A leucine in a surface loop was the most distinctive residue of this site on PTS glucose transporter subunit IIA from Actinomycetes. Both interface helices of a 94-residue minibinder gathered around it. All structures and binding changes described here were computed, and none was confirmed by measurement.

Target sequence: MTAVRTPFAGPVVALADVPDPVFAEQLVGAGVAVDPTGVAGSVTAVAPVDGTIVKLHPHAFALQGAAGTDVLVHVGIDTVKMAGAGFELLAAEGDPVNAGDPVVRFTPATITEAGYSPVCPVVVLGSAPDSVAQDTVGSTLADGDTLYTV

Starting binder sequence: SEKKMKKKVLLIFNILGSKEFDENSDDLNEKVTDETWKLMIKFFLKSVKHQLLRAGYHKMFRKVRKLVKKESKKLPPTKKGAKQLKKLLEKLLQ

That leucine was the target's L27, and the binder's K8, L11, I12 and Q51 rested against it. The binder's first helix also covered target V22, F23 and V28, and formed salt bridges with target E25 and K55. Its second helix ran from target V54 and Q64, past D70, to the target loop spanning L125 to D130. This design began as the current lead, and each trial made one replacement in whichever binder held that place.

Trial 1 replaced G with E at position 17, and here the replacement lowered predicted binding. The glycine, in the first helix, had only grazed target K55, and the glutamate found no lasting partner. Binder K19 gained a backbone hydrogen bond to target H57, but binder T36 and L39 lost their hold on the target patch of V54 and Q64. Making room for a side chain may have shifted the helices.

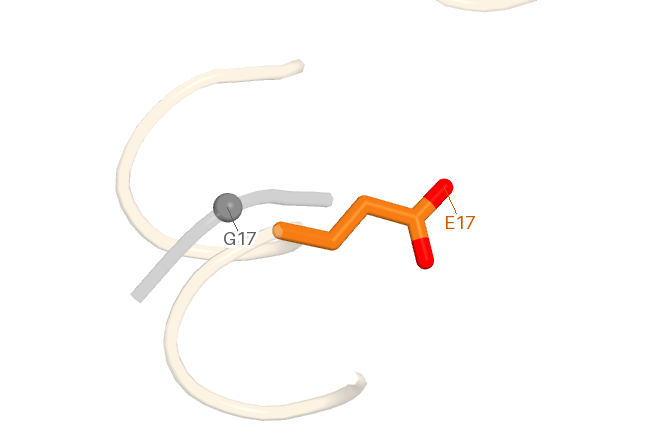
G to E at position 17, with the old residue gray and the new one orange; target residues, blue in close-ups, were too distant to be drawn. Only one of the repeated predictions is pictured each time, with dashes for its possible hydrogen bonds; the text counts only contacts that most of the models share.

Trial 2 changed L to V at position 11, and in its presence modelled binding appeared unaffected. The leucine had leaned on target L27 from the first helix, whereas the shorter valine only brushed V22 and L27. New hydrogen bonds from binder K19, E20 and S47 may have offset the looser packing. The current lead kept its leucine.

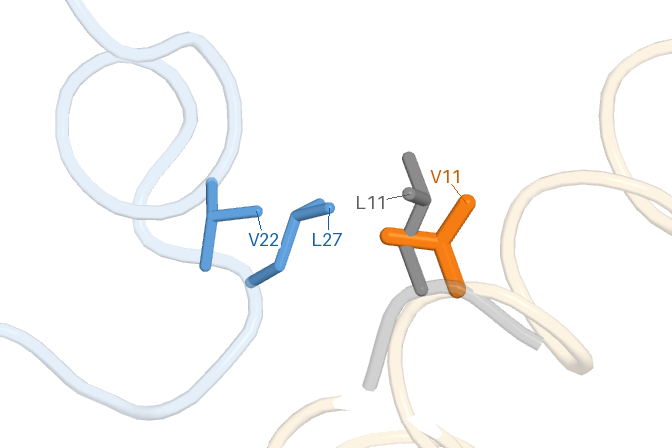
L to V at position 11, beside target V22 and L27.

Trial 3, S to Y at position 47, was predicted to reduce affinity sharply compared with the current lead. The serine, in the second helix, had sat just within reach of target L27, V28 and G126. The tyrosine variant could not be placed reliably on the target, so its contacts were unknown. A plausible reading was that the space between the two target loops could not take an aromatic ring.

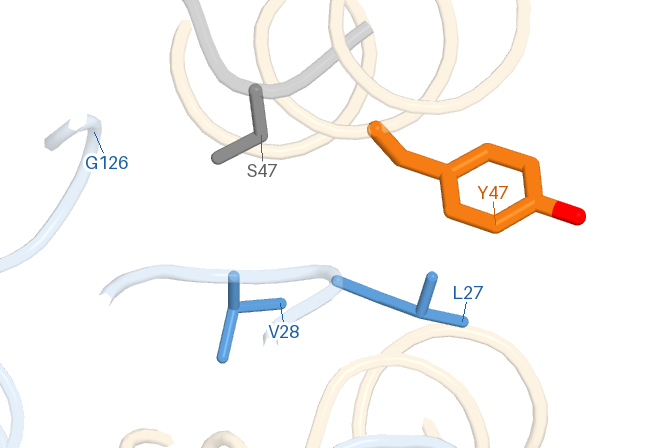
S to Y at position 47, overlaid on the current lead's pose, with target L27, V28 and G126.

Following R to K at position 54 in trial 4, the complex showed essentially unchanged computed binding. The arginine, in the second helix, had lain against target P129 and formed a salt bridge with D130. Lysine retained the charge but held neither contact, which suggested that these interactions contributed little. Arginine stayed.

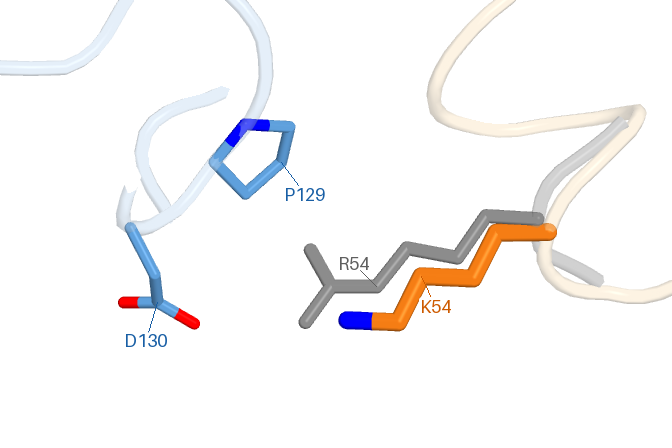
R to K at position 54, near target P129 and D130.

Trial 5 changed E to Q at position 20, which kept predicted binding steady. The glutamate, in the first helix, had touched target K55 and H57 and paired its charge with K55. Glutamine still lay against K55 and made a backbone hydrogen bond to it, while binder T36 lost its bond to target V54. The salt bridge thus seemed replaceable, although glutamine was not adopted.

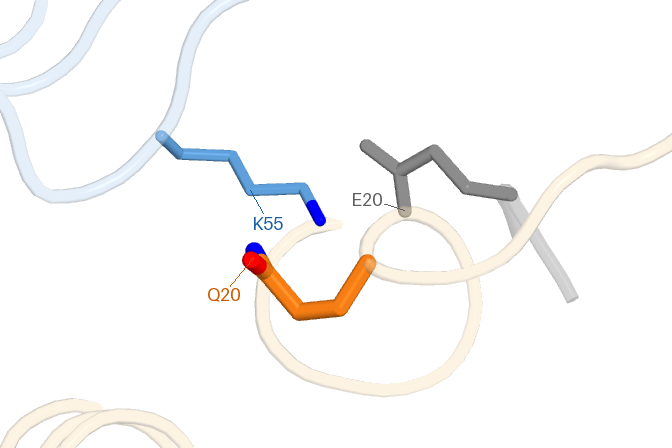
E to Q at position 20, beside target K55, with the earlier binder overlaid on the new pose.

In the presence of H to S at position 50, in trial 6, modelled binding appeared diminished. From the second helix, the histidine had hydrogen-bonded to the backbone of target G126 and rested against A128 and P129. Serine scarcely reached the latter pair, and the bridge from binder R54 to target D130 also disappeared. Histidine probably suited this loop because its ring offered both a polar group and a packing surface.

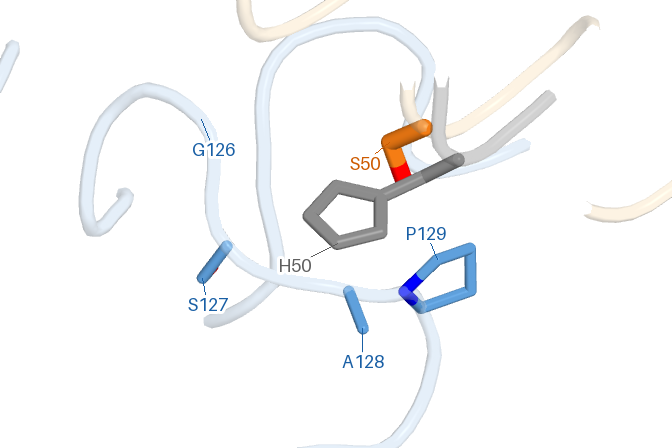
H to S at position 50, along target G126, S127, A128 and P129.

Trial 7, E to Y at position 35, was predicted to preserve the affinity of the current lead. The glutamate, in the second helix, had made only glancing contact with target Q64. Tyrosine settled against target V54 and Q64 and hydrogen-bonded to Q64. These added contacts brought no evident benefit, and the replacement was set aside.

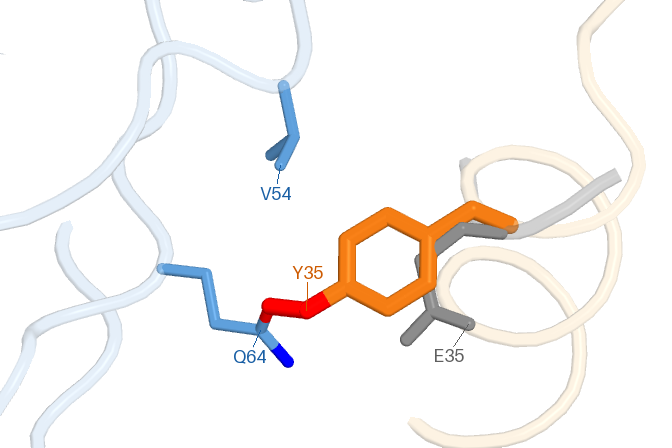
E to Y at position 35, near target V54 and Q64.

After T to L at position 36 in trial 8, the complex showed about the same computed binding. This second-helix position traded a hydrogen bond to the backbone of target V54 for nonpolar contact with the same residue, and binder S47 gained a bond to the backbone of target L27. The gains and the loss may have balanced. Threonine remained.

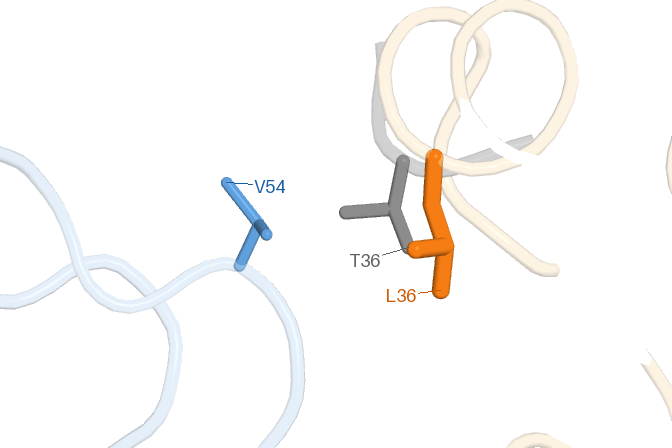
T to L at position 36, beside target V54.

Trial 9 changed I to L at position 12, and here predicted binding fell. The isoleucine, in the first helix, had pressed against target L27, and the leucine reached both L27 and V28. The contacts did not explain the decline. The two side chains differ only in branching, so precise shape may have mattered.

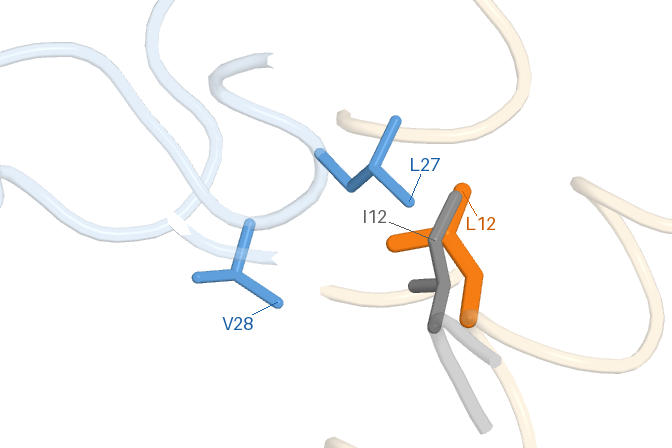
I to L at position 12, next to target L27 and V28.

With K to M at position 8 in trial 10, modelled binding appeared greatly diminished. The lysine, in the first helix, had done two jobs, forming a salt bridge with target E25 and lying against L27. Methionine offered a similarly flexible chain without the charge. Losing that charge was a likely cause, but the variant yielded no trustworthy arrangement in which to check the idea.

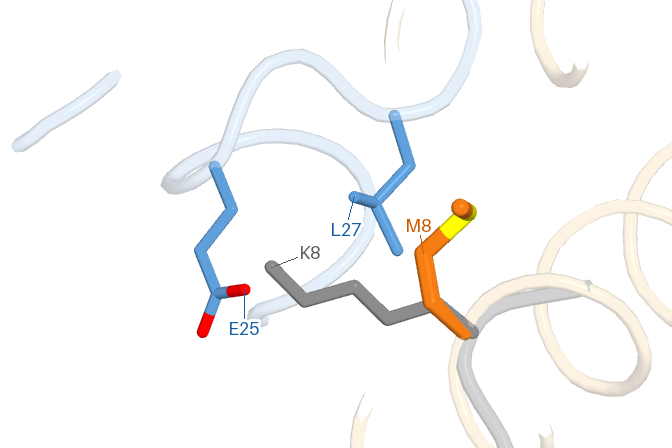
K to M at position 8, overlaid on the current lead's pose, with target E25 and L27.

Trial 11, T to S at position 33, was expected to preserve affinity relative to the current lead. Neither residue made a persistent contact with the target from this binder loop, so removing a methyl group presumably left the interface alone. The starting design remained the current lead.

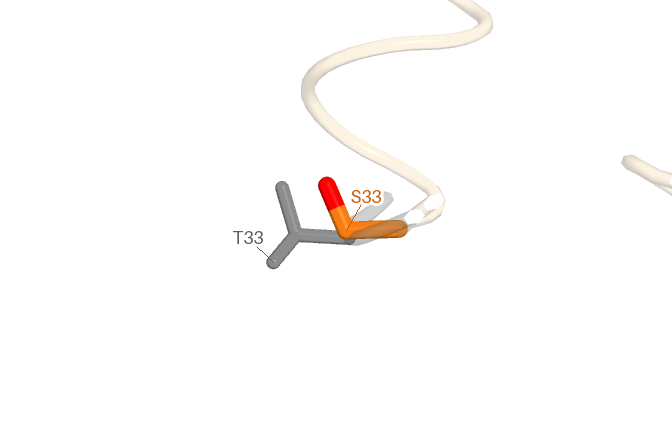
T to S at position 33, with no target residue near enough to be drawn.

Following S to V at position 47 in trial 12, the complex showed severely impaired computed binding. Valine pressed on target V28, which serine had only skimmed, and binder F43, K46 and Q51 picked up contacts. However, binder H50 lost its hydrogen bond to target G126, T36 lost its bond to target V54, and L39 left target Q64. Taken with the tyrosine result, this suggested that even modest extra bulk here disturbed the seating of the second helix.

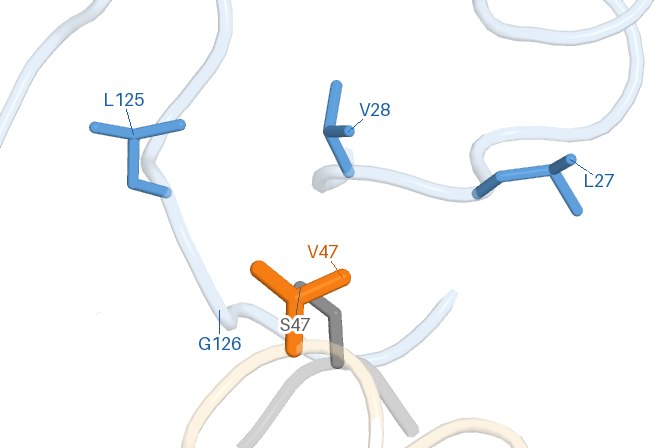
S to V at position 47, among target L27, V28, L125 and G126.

Trial 13 changed E to F at position 20, which raised predicted binding and gave a new current lead. Phenylalanine gave up the salt bridge to target K55 and the contact with H57, but lay against K55 and made a backbone hydrogen bond to it. Binder K19 gained a backbone bond to target H57 and engaged target H74, while binder T36 lost its bond to target V54. Glutamine had also removed the charge at position 20, without benefit. The advantage therefore probably came from the ring, perhaps through its fit against the hydrocarbon stem of the target lysine.

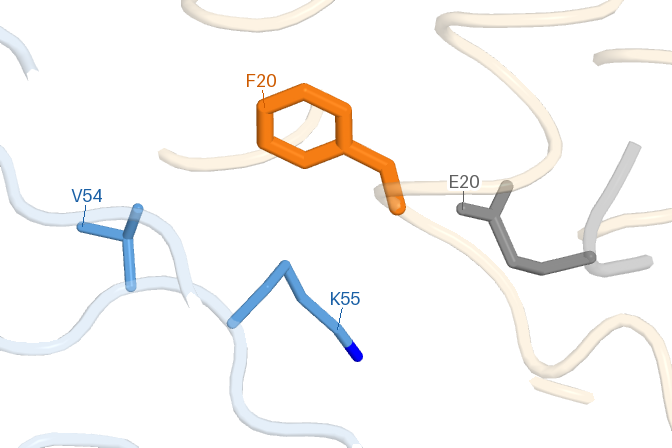
E to F at position 20, near target V54 and K55, with the earlier binder overlaid on the new pose.

In the presence of F to I at position 43, in trial 14, modelled binding appeared enhanced. The phenylalanine, in the second helix, had contacted target D70 and L125, whereas isoleucine touched only L125. Binder F20 lost its backbone bond to target K55, and binder N24 lost contact with target A83. The contacts alone did not explain the gain, though a smaller aliphatic group may have suited the leucine without crowding the charged aspartate. I43 joined F20 in the current lead.

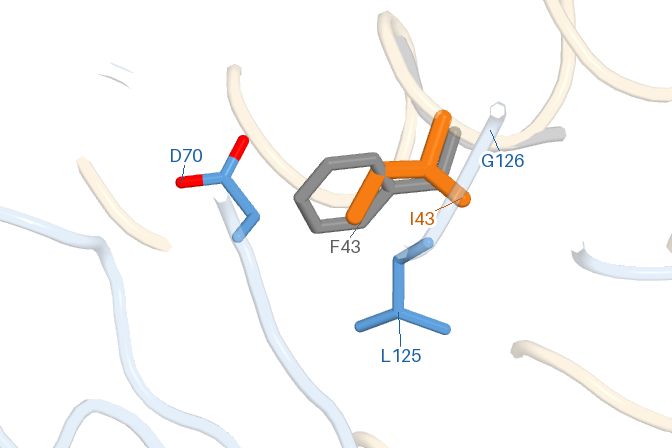
F to I at position 43, beside target D70, L125 and G126.

Trial 15, E to D at position 30, was predicted to leave affinity about level with the current lead. The glutamate had reached from a binder loop to form a salt bridge with target K55. Aspartate, one methylene shorter, made no stable contact. The bridge seemed to be worth little, as is common for charge pairs exposed to water. Glutamate was retained.

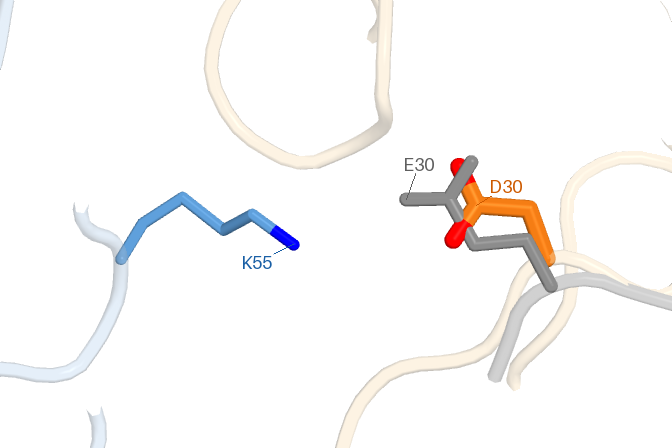
E to D at position 30, near target K55.

Following K to I at position 19 in trial 16, the complex showed improved computed binding. The lysine, in the first helix, had touched and hydrogen-bonded to target H74. Isoleucine kept the backbone bond to target H57 and rested on target L72 instead. Covering that leucine with a nonpolar side chain was probably more favorable than holding a flexible, charged one at the interface. I19 was carried into the current lead.

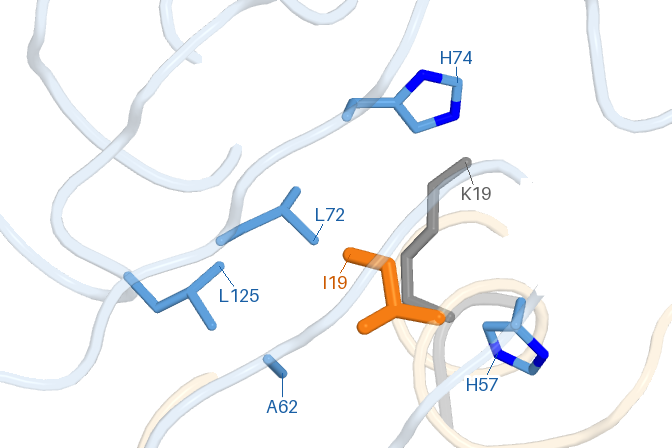
K to I at position 19, among target H57, A62, L72, H74 and L125.

Trial 17 repeated R to K at position 54 in this newer background, and again predicted binding held steady. Arginine's contact with target P129 and salt bridge to D130 gave way to a faint touch on D130. Agreement across two backgrounds strengthened the inference that those contacts were dispensable. The current lead kept arginine.

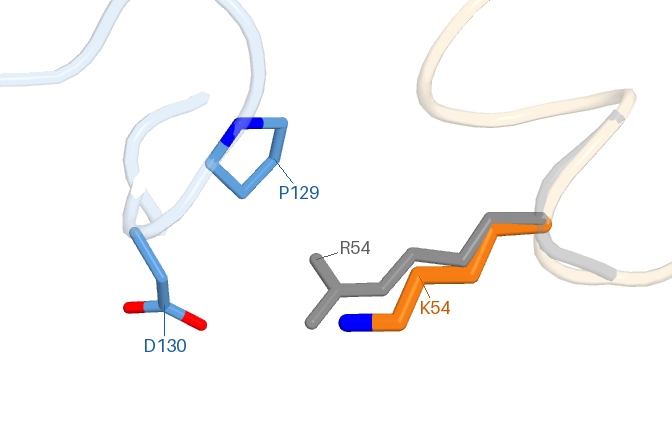
R to K at position 54, with target P129 and D130.

The best design overall combined K to I at position 19, E to F at position 20 and F to I at position 43. It was predicted to bind far better than the start, and its interface was modelled with confidence.

Final binder sequence: SEKKMKKKVLLIFNILGSIFFDENSDDLNEKVTDETWKLMIKIFLKSVKHQLLRAGYHKMFRKVRKLVKKESKKLPPTKKGAKQLKKLLEKLLQ

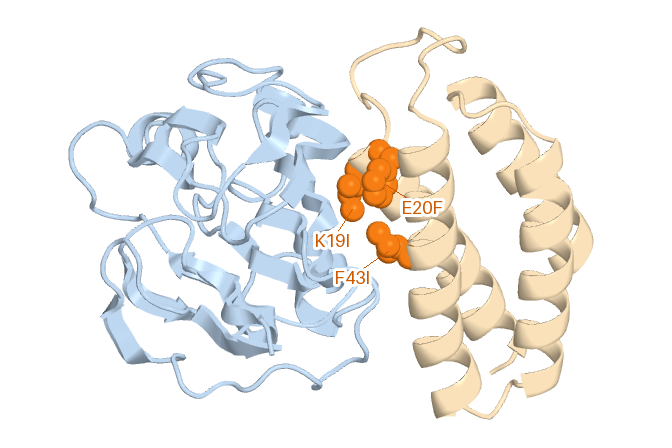
The whole final complex, with the target pale blue, the binder pale orange and the side chains that differed from the start as orange spheres.

Taken together, the predictions favored nonpolar side chains at three binder positions: isoleucine at 19 against target L72, phenylalanine at 20 against target K55, and isoleucine at 43 against target L125. Binder L11, I15 and L16 covered the target patch of V22, L27 and V28. Nearby, the predictions preferred lysine to methionine at position 8 and isoleucine to leucine at 12, although the final model showed neither the salt bridge to target E25 nor a steady contact for binder I12. On the second helix, they favored histidine at 50, bonded to the backbone of target G126 and A128, and a small serine at 47.

The replacements to avoid, by the same predictions, were larger side chains at binder position 47, glutamate in place of glycine at 17, and a shortened side chain at 50. Extra contacts at position 35 and salt bridges from positions 20, 30 and 54 made little computed difference. The models favored a binder that fitted nonpolar groups to the target's hydrocarbon surfaces and stayed small where it faced the two loops carrying target L27 and G126.